# Side-chain swaps in a nanobody against a glutaredoxin

The site on this Actinomycetes glutaredoxin poses a mixed chemical problem. Aromatic and aliphatic side chains lie among acidic and basic ones, so a binder must cover nonpolar surface while accommodating charges of both signs.

Target sequence: MHEVTVMTREGCHACADAISDVRRICAELGVSWSEQDVDADPELRAEYGDRIPVFLIDGVEHGYWKIEEDRFRRALAR

Starting nanobody (VHH): QVQLVETGGGLVQAGGSLRLSCAASGNISSIDDMGWFRQAPGKQRELVAAILPGGDIYYADSVKGRFTISRDNTKGSVYLQMNSLKPEDTAVYYCAAVLELDDYRPALYWGRGTQVTVSS

The predicted pose of the binder on its target:
Amino acid sequence: MHEVTVMTREGCHACADAISDVRRICAELGVSWSEQDVDADPELRAEYGDRIPVFLIDGVEHGYWKIEEDRFRRALAR
Amino acid sequence: QVQLVETGGGLVQAGGSLRLSCAASGNISSIDDMGWFRQAPGKQRELVAAILPGGDIYYADSVKGRFTISRDNTKGSVYLQMNSLKPEDTAVYYCAAVLELDDYRPALYWGRGTQVTVSS
């Protein structure tokens, strides 16, 4: 079973939209997910902060910015 | 690998328009998502607009109705039409592209940026 992480920042509207999609799809599939504020950790800010939102599946970057639903579902089905 | 080159930036009065272009060279057949970011002095780089290969589009709330993103998948180009510009749109604008490389990981590439300055 996969685990999804969304790298976000406070006040990021794209992040709010992405979280809405991730929450819905992960609930439908029974997949665990979490949100991680990149500004809470200097290493996360350095790693991800200039390209948020970032979607990770099992700790590996899957995509950015906007969920493409079919692509995301296929990645989680593997 | 791709290289991205932005053009079309410049100085414009508030209420004016600019059209940014981003040309890709290299492995353009592997480009998936494309987008525009901007960064004003002392501020964080922020997503302005993104466009997926199938045409799905995201716009930041601050630019909705004023900016239009489009792409030409054959050329590997992405465009940003910016209308009704405001001084708060002043920033360096960066083109970004995501490639699906061999064997399961995306690669994110950036252009060098182009300055947009909107005077009141």

All structures and binding changes here come from a computational model that evaluates predicted interfaces, not from measurement. Residues are numbered sequentially along each chain, without an antibody numbering scheme. In each round, a script makes swaps in the binder, and the variant is compared with the incumbent, the best design so far.

## CDR3 and the target's strands

Round 1 tests Y58E+P106H. The binder's Tyr58, in CDR2, rests on target Ala14 and hydrogen-bonds to its backbone, while Pro106, in CDR3, lies against target Glu61, His62 and Tyr64. The pair is predicted to destabilize the complex severely. No reliable pose emerges, so neither swap can be singled out.

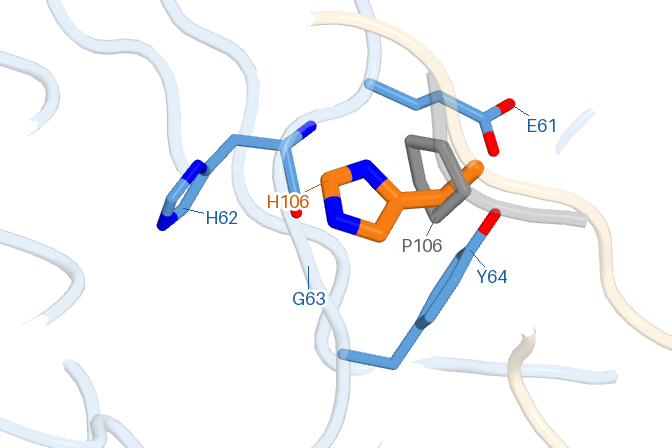
P106H overlaid on the earlier pose near target Glu61 to Tyr64, with the old side chain gray, the new one orange and target residues blue. Only one of the repeated predictions is pictured each time, with dashes for its possible hydrogen bonds; the text goes by what most predictions agree on, which may be fewer bonds.

In round 2, A96F+P106Y enlarges CDR3's Ala96, which touches target Trp65, and again replaces Pro106. The change is predicted to be highly damaging. The model cannot place the binder with confidence; crowding by either new ring is a possible cause.

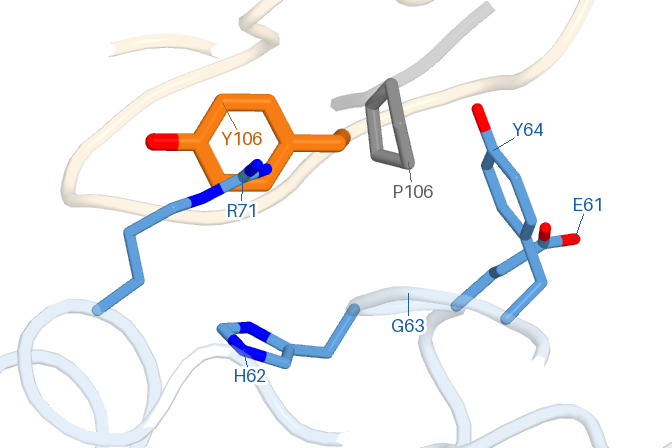
P106Y beside target Glu61 to Tyr64 and Arg71.

Round 3 pairs the same proline with CDR3's Glu100, which has no lasting target contact, in E100H+P106A. This is predicted to stabilize the complex, and the variant becomes the incumbent. His100 hydrogen-bonds to target Glu68 and leans on Arg71, while Ala106 makes backbone hydrogen bonds with Glu61 and Tyr64. Binder Asp102 and Asp103 gain backbone bonds to the target, although Asp33 loses its salt bridge with Arg71. Alanine supplies the amide hydrogen that proline lacks, and histidine removes a negative charge near Glu68; either may help.

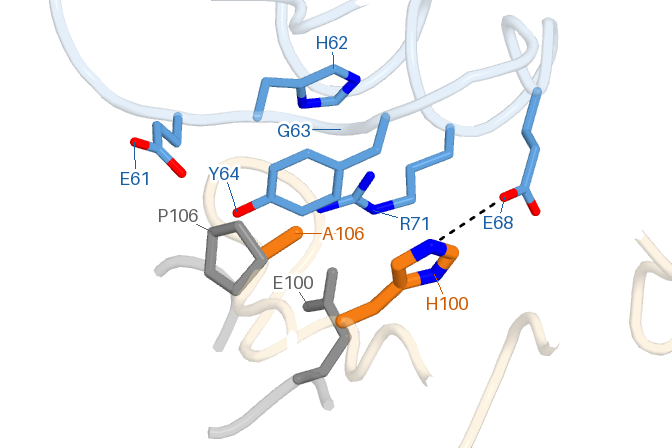
P106A and E100H with target Glu61 to Tyr64, Glu68 and Arg71.

G35W+R105Y follows in round 4. Gly35, in CDR1, only grazes target Trp65, and CDR3's Arg105 lies on target Val60 with a backbone-mediated bond to Arg71. Heavy destabilization is predicted. Without a credible pose the cause is uncertain, though tryptophan may not fit a glycine's space.

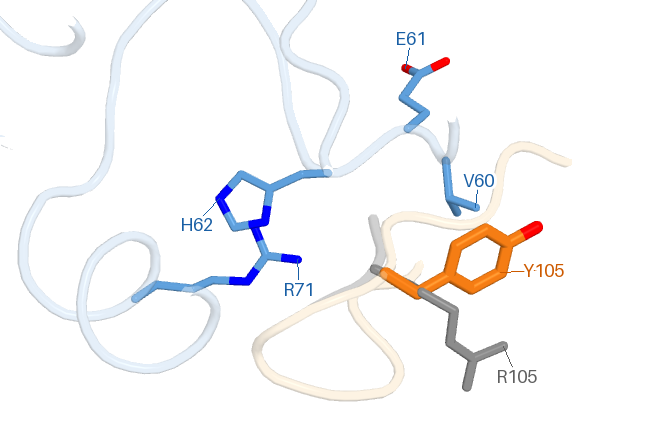
R105Y near target Val60, Glu61, His62 and Arg71.

Round 5, H100W+D103Y, replaces His100, the partner of target Glu68, and Asp103, which forms a salt bridge with target Arg74 and a backbone bond with His62. The combination is predicted to be damaging. Both new rings touch the target, Trp100 at Glu68 and Arg71 and Tyr103 at Arg74, but the polar bonds are gone. The packing apparently does not repay that loss.

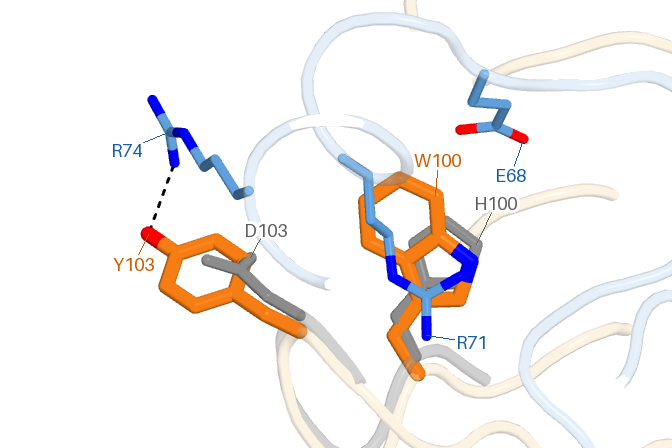
D103Y and H100W with target Glu68, Arg71 and Arg74.

In round 6 the swaps are Y104L+L108I, both in CDR3. Tyr104 covers target Ile57 and Val60 and hydrogen-bonds to Asp58 and the Ile57 backbone; Leu108 sits against target Arg51, Tyr64 and Trp65. The pair is predicted to be advantageous and is carried forward. Leu104 keeps the nonpolar contacts and a backbone bond to His62 while giving up the hydroxyl's bonds, and Ile108 touches the same residues as before. The contacts do not explain the gain.

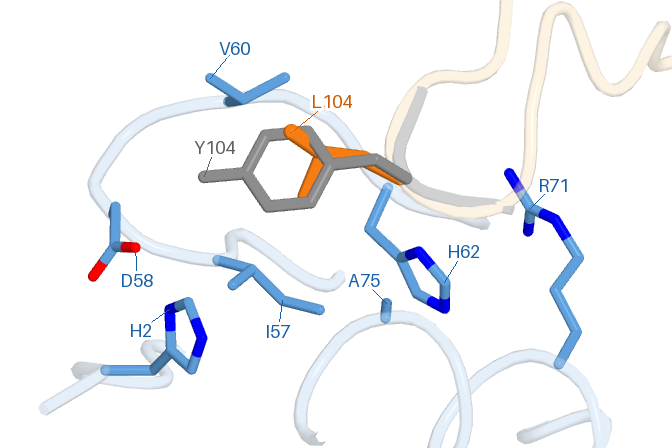
Y104L among target Ile57, Asp58, Val60 and His62.

## CDR2 and the surface around target Trp65

Round 7 introduces Y58W+A106D, where Tyr58 contacts target Ala14 and Ala106 pairs with the backbone of target Glu61. The complex is predicted to be greatly destabilized. Yet Trp58 adds a hydrogen bond to target Asp17, and Asp106 keeps its backbone pairing and forms a salt bridge with Arg71. Binder Asp61 loses its bond to target His13. Burying a carboxylate near target Glu61 may cost more than the new contacts return.

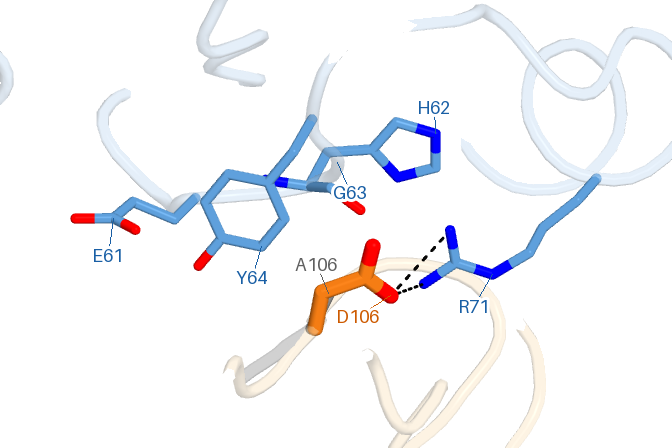
A106D beside target Glu61 to Tyr64 and Arg71.

L52N+A106P, in round 8, changes CDR2's Leu52, which rests on target Glu68, and restores proline at the position paired with Glu61. The prediction is strongly damaging. Asn52 hydrogen-bonds to Glu68, but Pro106 loses the backbone pairing, and binder Phe37 and Ala50 lose contact with target Arg51 and Trp65, respectively. Proline's missing amide hydrogen is a likely contributor.

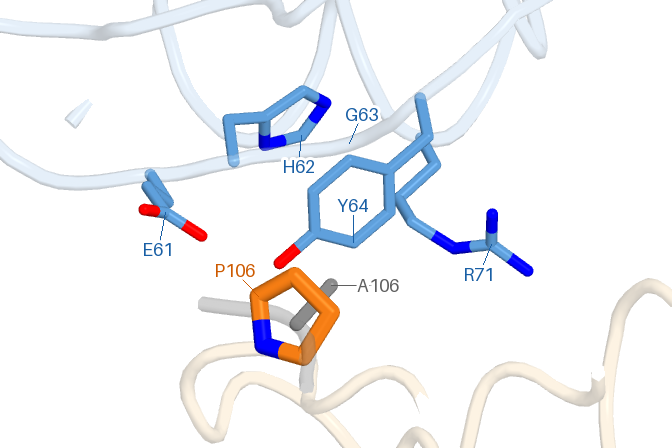
A106P against target Glu61 to Tyr64, with Arg71 nearby.

Round 9 tries L52F+A107S, again replacing Leu52 on target Glu68, along with CDR3's Ala107, which just brushes target Tyr64. These swaps are predicted to stabilize the complex and join the incumbent. Phe52 spreads across target Trp65, Lys66 and Glu68, binder Asp56 gains a salt bridge with Lys66, and binder Asp33 meets Trp65. Ser107 remains peripheral, so the ring's broader coverage is the likelier cause, although it is not tested alone.

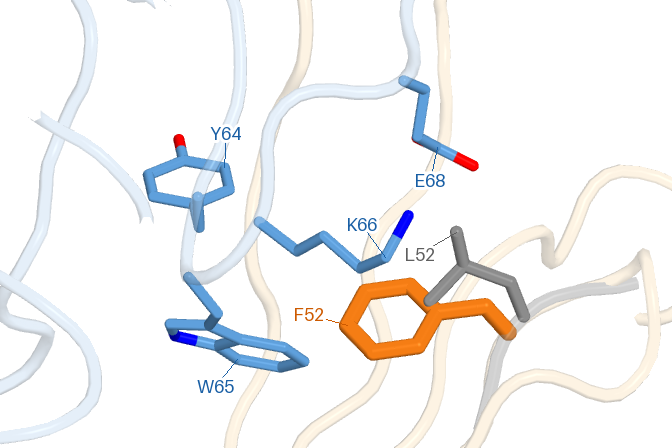
L52F with target Tyr64, Trp65, Lys66 and Glu68.

Round 10 applies D56E+D102G to CDR2's Asp56, the salt-bridge partner of target Lys66, and CDR3's Asp102, which has a backbone bond with target Arg71. Together they are predicted to be very damaging. Glu56 ends up beside the like-charged Glu68, Gly102 has no persistent contact, and binder Leu104 leaves target Val60. Charge repulsion and a looser loop could both contribute.

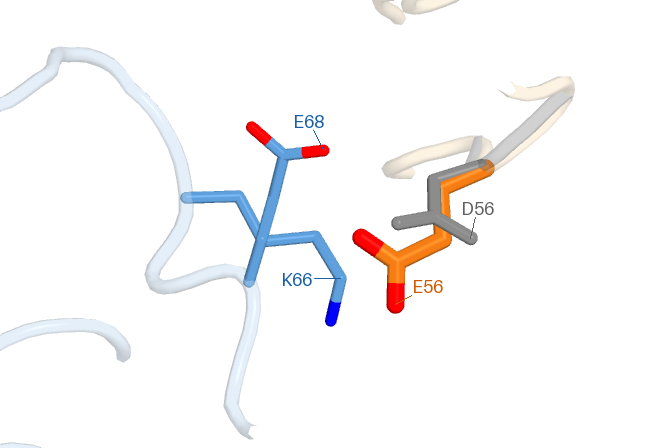
D56E near target Lys66 and Glu68, with the old binder overlaid on the new pose.

## CDR3 between the strands and the arginine-rich helix

In round 11, D103R+L104F replaces Asp103, paired with target Arg74, and Leu104, which lies on target Ile57 and Val60. A large destabilization is predicted. No dependable pose is found, but an arginine facing the target's Arg71 and Arg74 would plausibly be repelled.

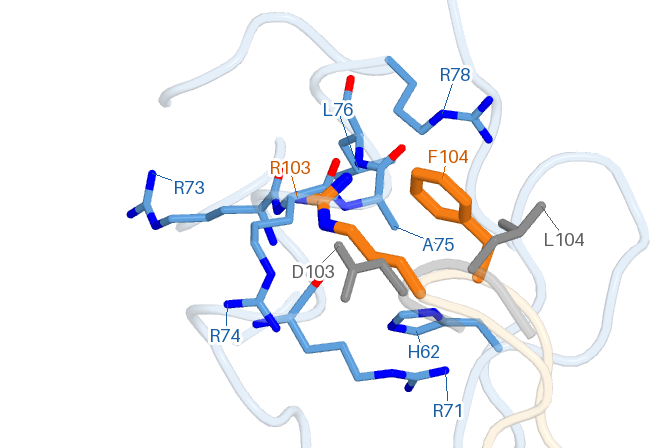
L104F and D103R overlaid on the earlier pose near target His62, Arg71, Arg74 and Arg78.

D103G+A106R, in round 12, removes the same aspartate and lengthens Ala106, whose backbone bonds to target Glu61 and Tyr64. This is predicted to be severely damaging. The binder again has no trustworthy placement; the loss of the salt bridge and a bulky cation near target Arg71 are both possible reasons.

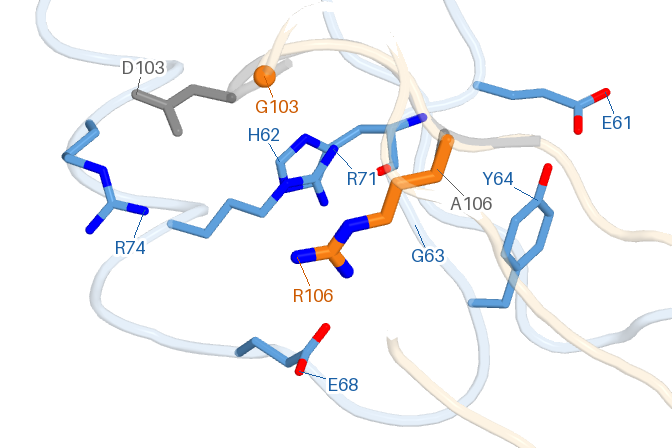
A106R and D103G overlaid on the earlier pose near target Glu61 to Tyr64, Arg71 and Arg74.

Round 13 returns two starting residues through L104Y+A106P, replacing the leucine on target Ile57 and Val60 and the alanine bonded to Glu61 and Tyr64. The reversion is predicted to destabilize the complex sharply. Pro106 makes neither backbone bond, and Tyr104 moves to target Ala75 and Arg78. Since Tyr104 reaches Ile57 and Val60 alongside Ala106 before round 6, proline probably disturbs the loop.

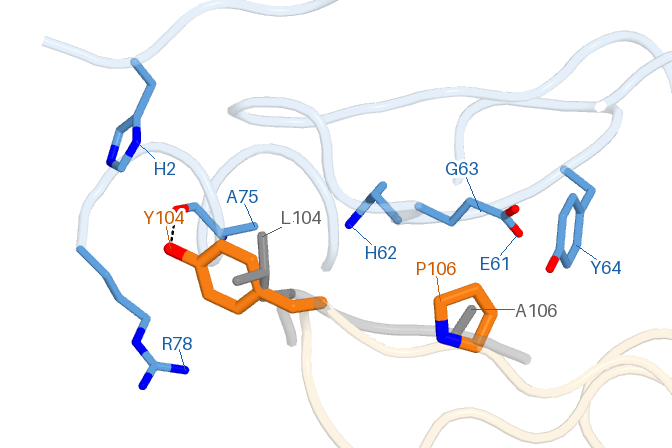
L104Y and A106P with target Glu61 to Tyr64, Ala75 and Arg78.

Round 14 trims two side chains with D103G+I108A: the aspartate at target Arg74 and the isoleucine against target Arg51, Tyr64 and Trp65. The swaps are predicted to be damaging. Gly103 only skims the surface, and Ala108 retains just Tyr64, so lost charge pairing and lost packing are both plausible costs. The penalty is milder than in round 12, which casts suspicion on Arg106 there.

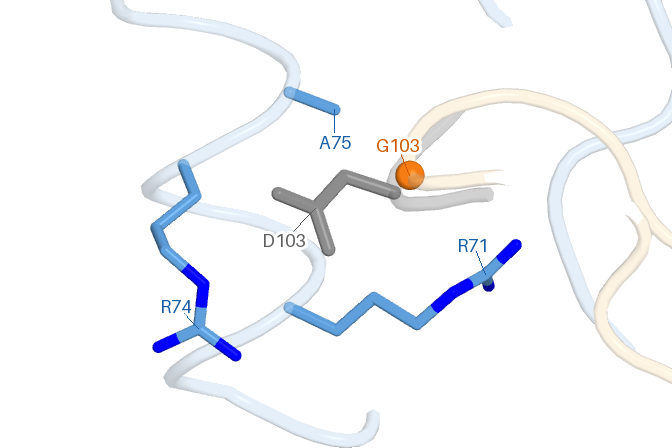
D103G near target Arg71, Arg74 and Ala75.

In round 15, H100Q+A106Y alters His100, which touches target Glu68 and Arg71, and Ala106 on the target strand. The variant is predicted to be far less stable as a complex. Gln100 makes no consistent contact. Tyr106 keeps its backbone bonds and presses on target His62 and Arg71, while binder Asp102 and Asp103 lose their backbone bonds to Arg71 and His62, respectively. The ring may displace its neighbors in the loop.

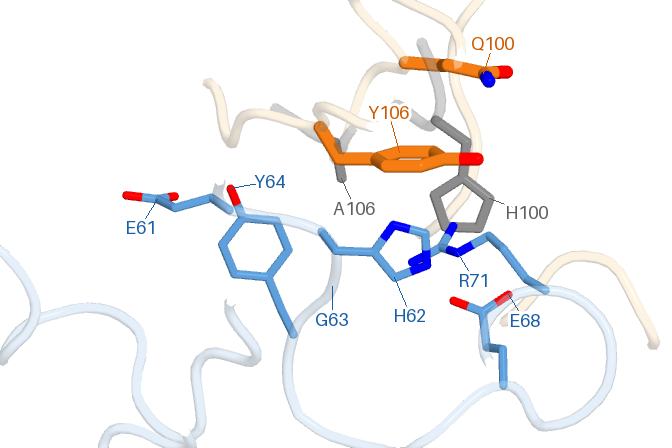
A106Y and H100Q with target Glu61 to Tyr64, Glu68 and Arg71.

## The flanks of the site

Round 16 examines Y58L+H100N, with Tyr58 on target Ala14 and His100 hydrogen-bonded to target Glu68. The pair is predicted to be tolerated, with essentially no change, and the incumbent stays. Leu58 still covers Ala14, and Asn100 touches Arg71 without bonding to Glu68. Neither the tyrosine ring nor that hydrogen bond appears essential.

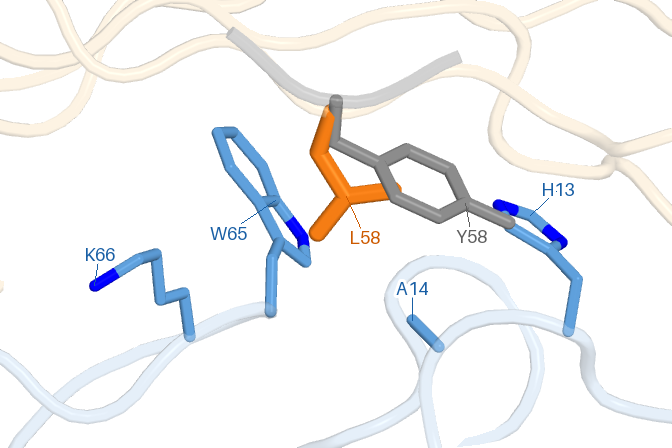
Y58L near target His13, Ala14, Trp65 and Lys66.

H100Y+L104Y, in round 17, puts tyrosines in place of His100, by target Glu68 and Arg71, and Leu104, on target Ile57 and Val60. The predicted effect is neutral, and the swaps are not kept. Tyr100 rests on Arg71, while Tyr104 recovers its packing and its bonds to target Asp58 and the Ile57 backbone. Unless the swaps offset each other, position 104 accepts either residue, which further implicates proline in round 13.

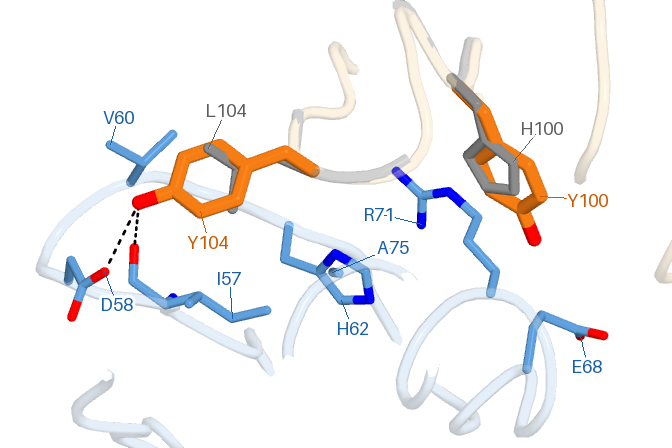
L104Y and H100Y with target Ile57, Asp58, Val60, His62, Glu68 and Arg71.

Round 18 makes D103F+R105K, replacing the aspartate paired with target Arg74 and the arginine that contacts target Val60 and Arg71. The swaps are predicted to destabilize the complex profoundly. Neither new residue holds a contact, and the binder shifts, its Asp33 moving from target Trp65 to Tyr64. This stretch of CDR3 probably helps set the binding orientation.

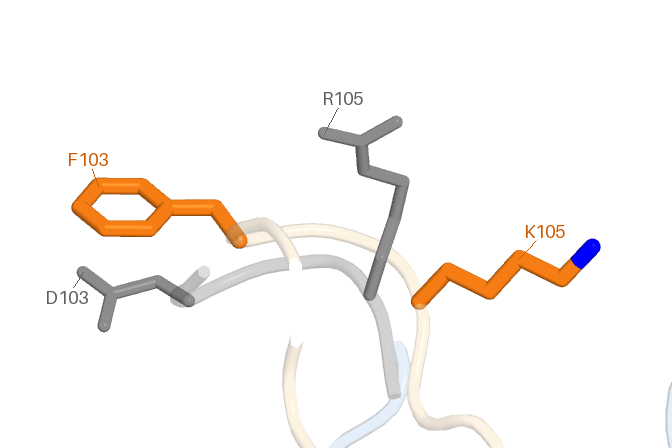
D103F and R105K, with the old binder overlaid on the new pose and no target residue close enough to draw.

## What the target wants from a binder

The best design is the incumbent from round 9, carrying L52F+E100H+Y104L+P106A+A107S+L108I. Its modelled interface is confident, and it is predicted to form a much more stable complex than the starting nanobody.

Final sequence: QVQLVETGGGLVQAGGSLRLSCAASGNISSIDDMGWFRQAPGKQRELVAAIFPGGDIYYADSVKGRFTISRDNTKGSVYLQMNSLKPEDTAVYYCAAVLHLDDLRASIYWGRGTQVTVSS

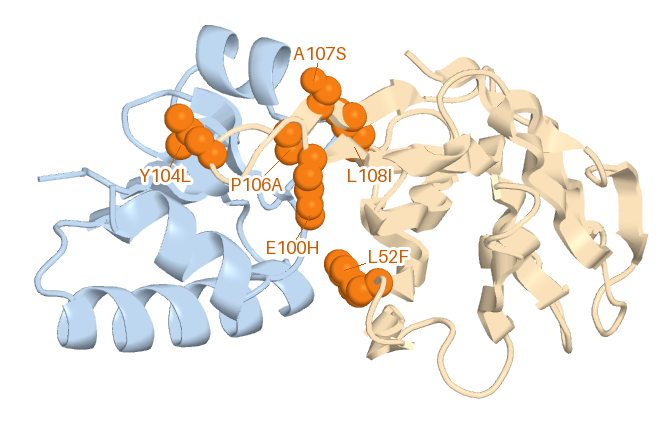
The whole final complex, with the target pale blue, the binder pale orange and side chains that differ from the start as orange spheres.

The predictions favor a nonpolar cradle around target Trp65 and Tyr64, built from binder Phe37, Leu47, Ala50, Ala96, Val98 and Ile108, with an aromatic ring at position 52 extending over Lys66 and Glu68. They also favor a CDR3 that bonds to the target strand through its backbone, with a small residue at 106 that has a free amide hydrogen, and leucine or tyrosine at 104 over Ile57 and Val60.

Among charged residues, the favored designs keep Asp103 opposite target Arg74, Asp56 opposite Lys66, and Asp102 and Arg105 near Arg71. Position 100 appears more permissive, accepting neutral histidine, asparagine or tyrosine against Arg71, and position 58 accepts tyrosine or leucine on Ala14.

Because all swaps come in pairs, individual preferences remain inferences. The predictions argue against proline, bulk or charge at 106, replacing Asp103, shrinking Ile108, and bringing an acid toward target Glu68. Large rings at the small positions 35 and 96 also look risky, though each is tried only once.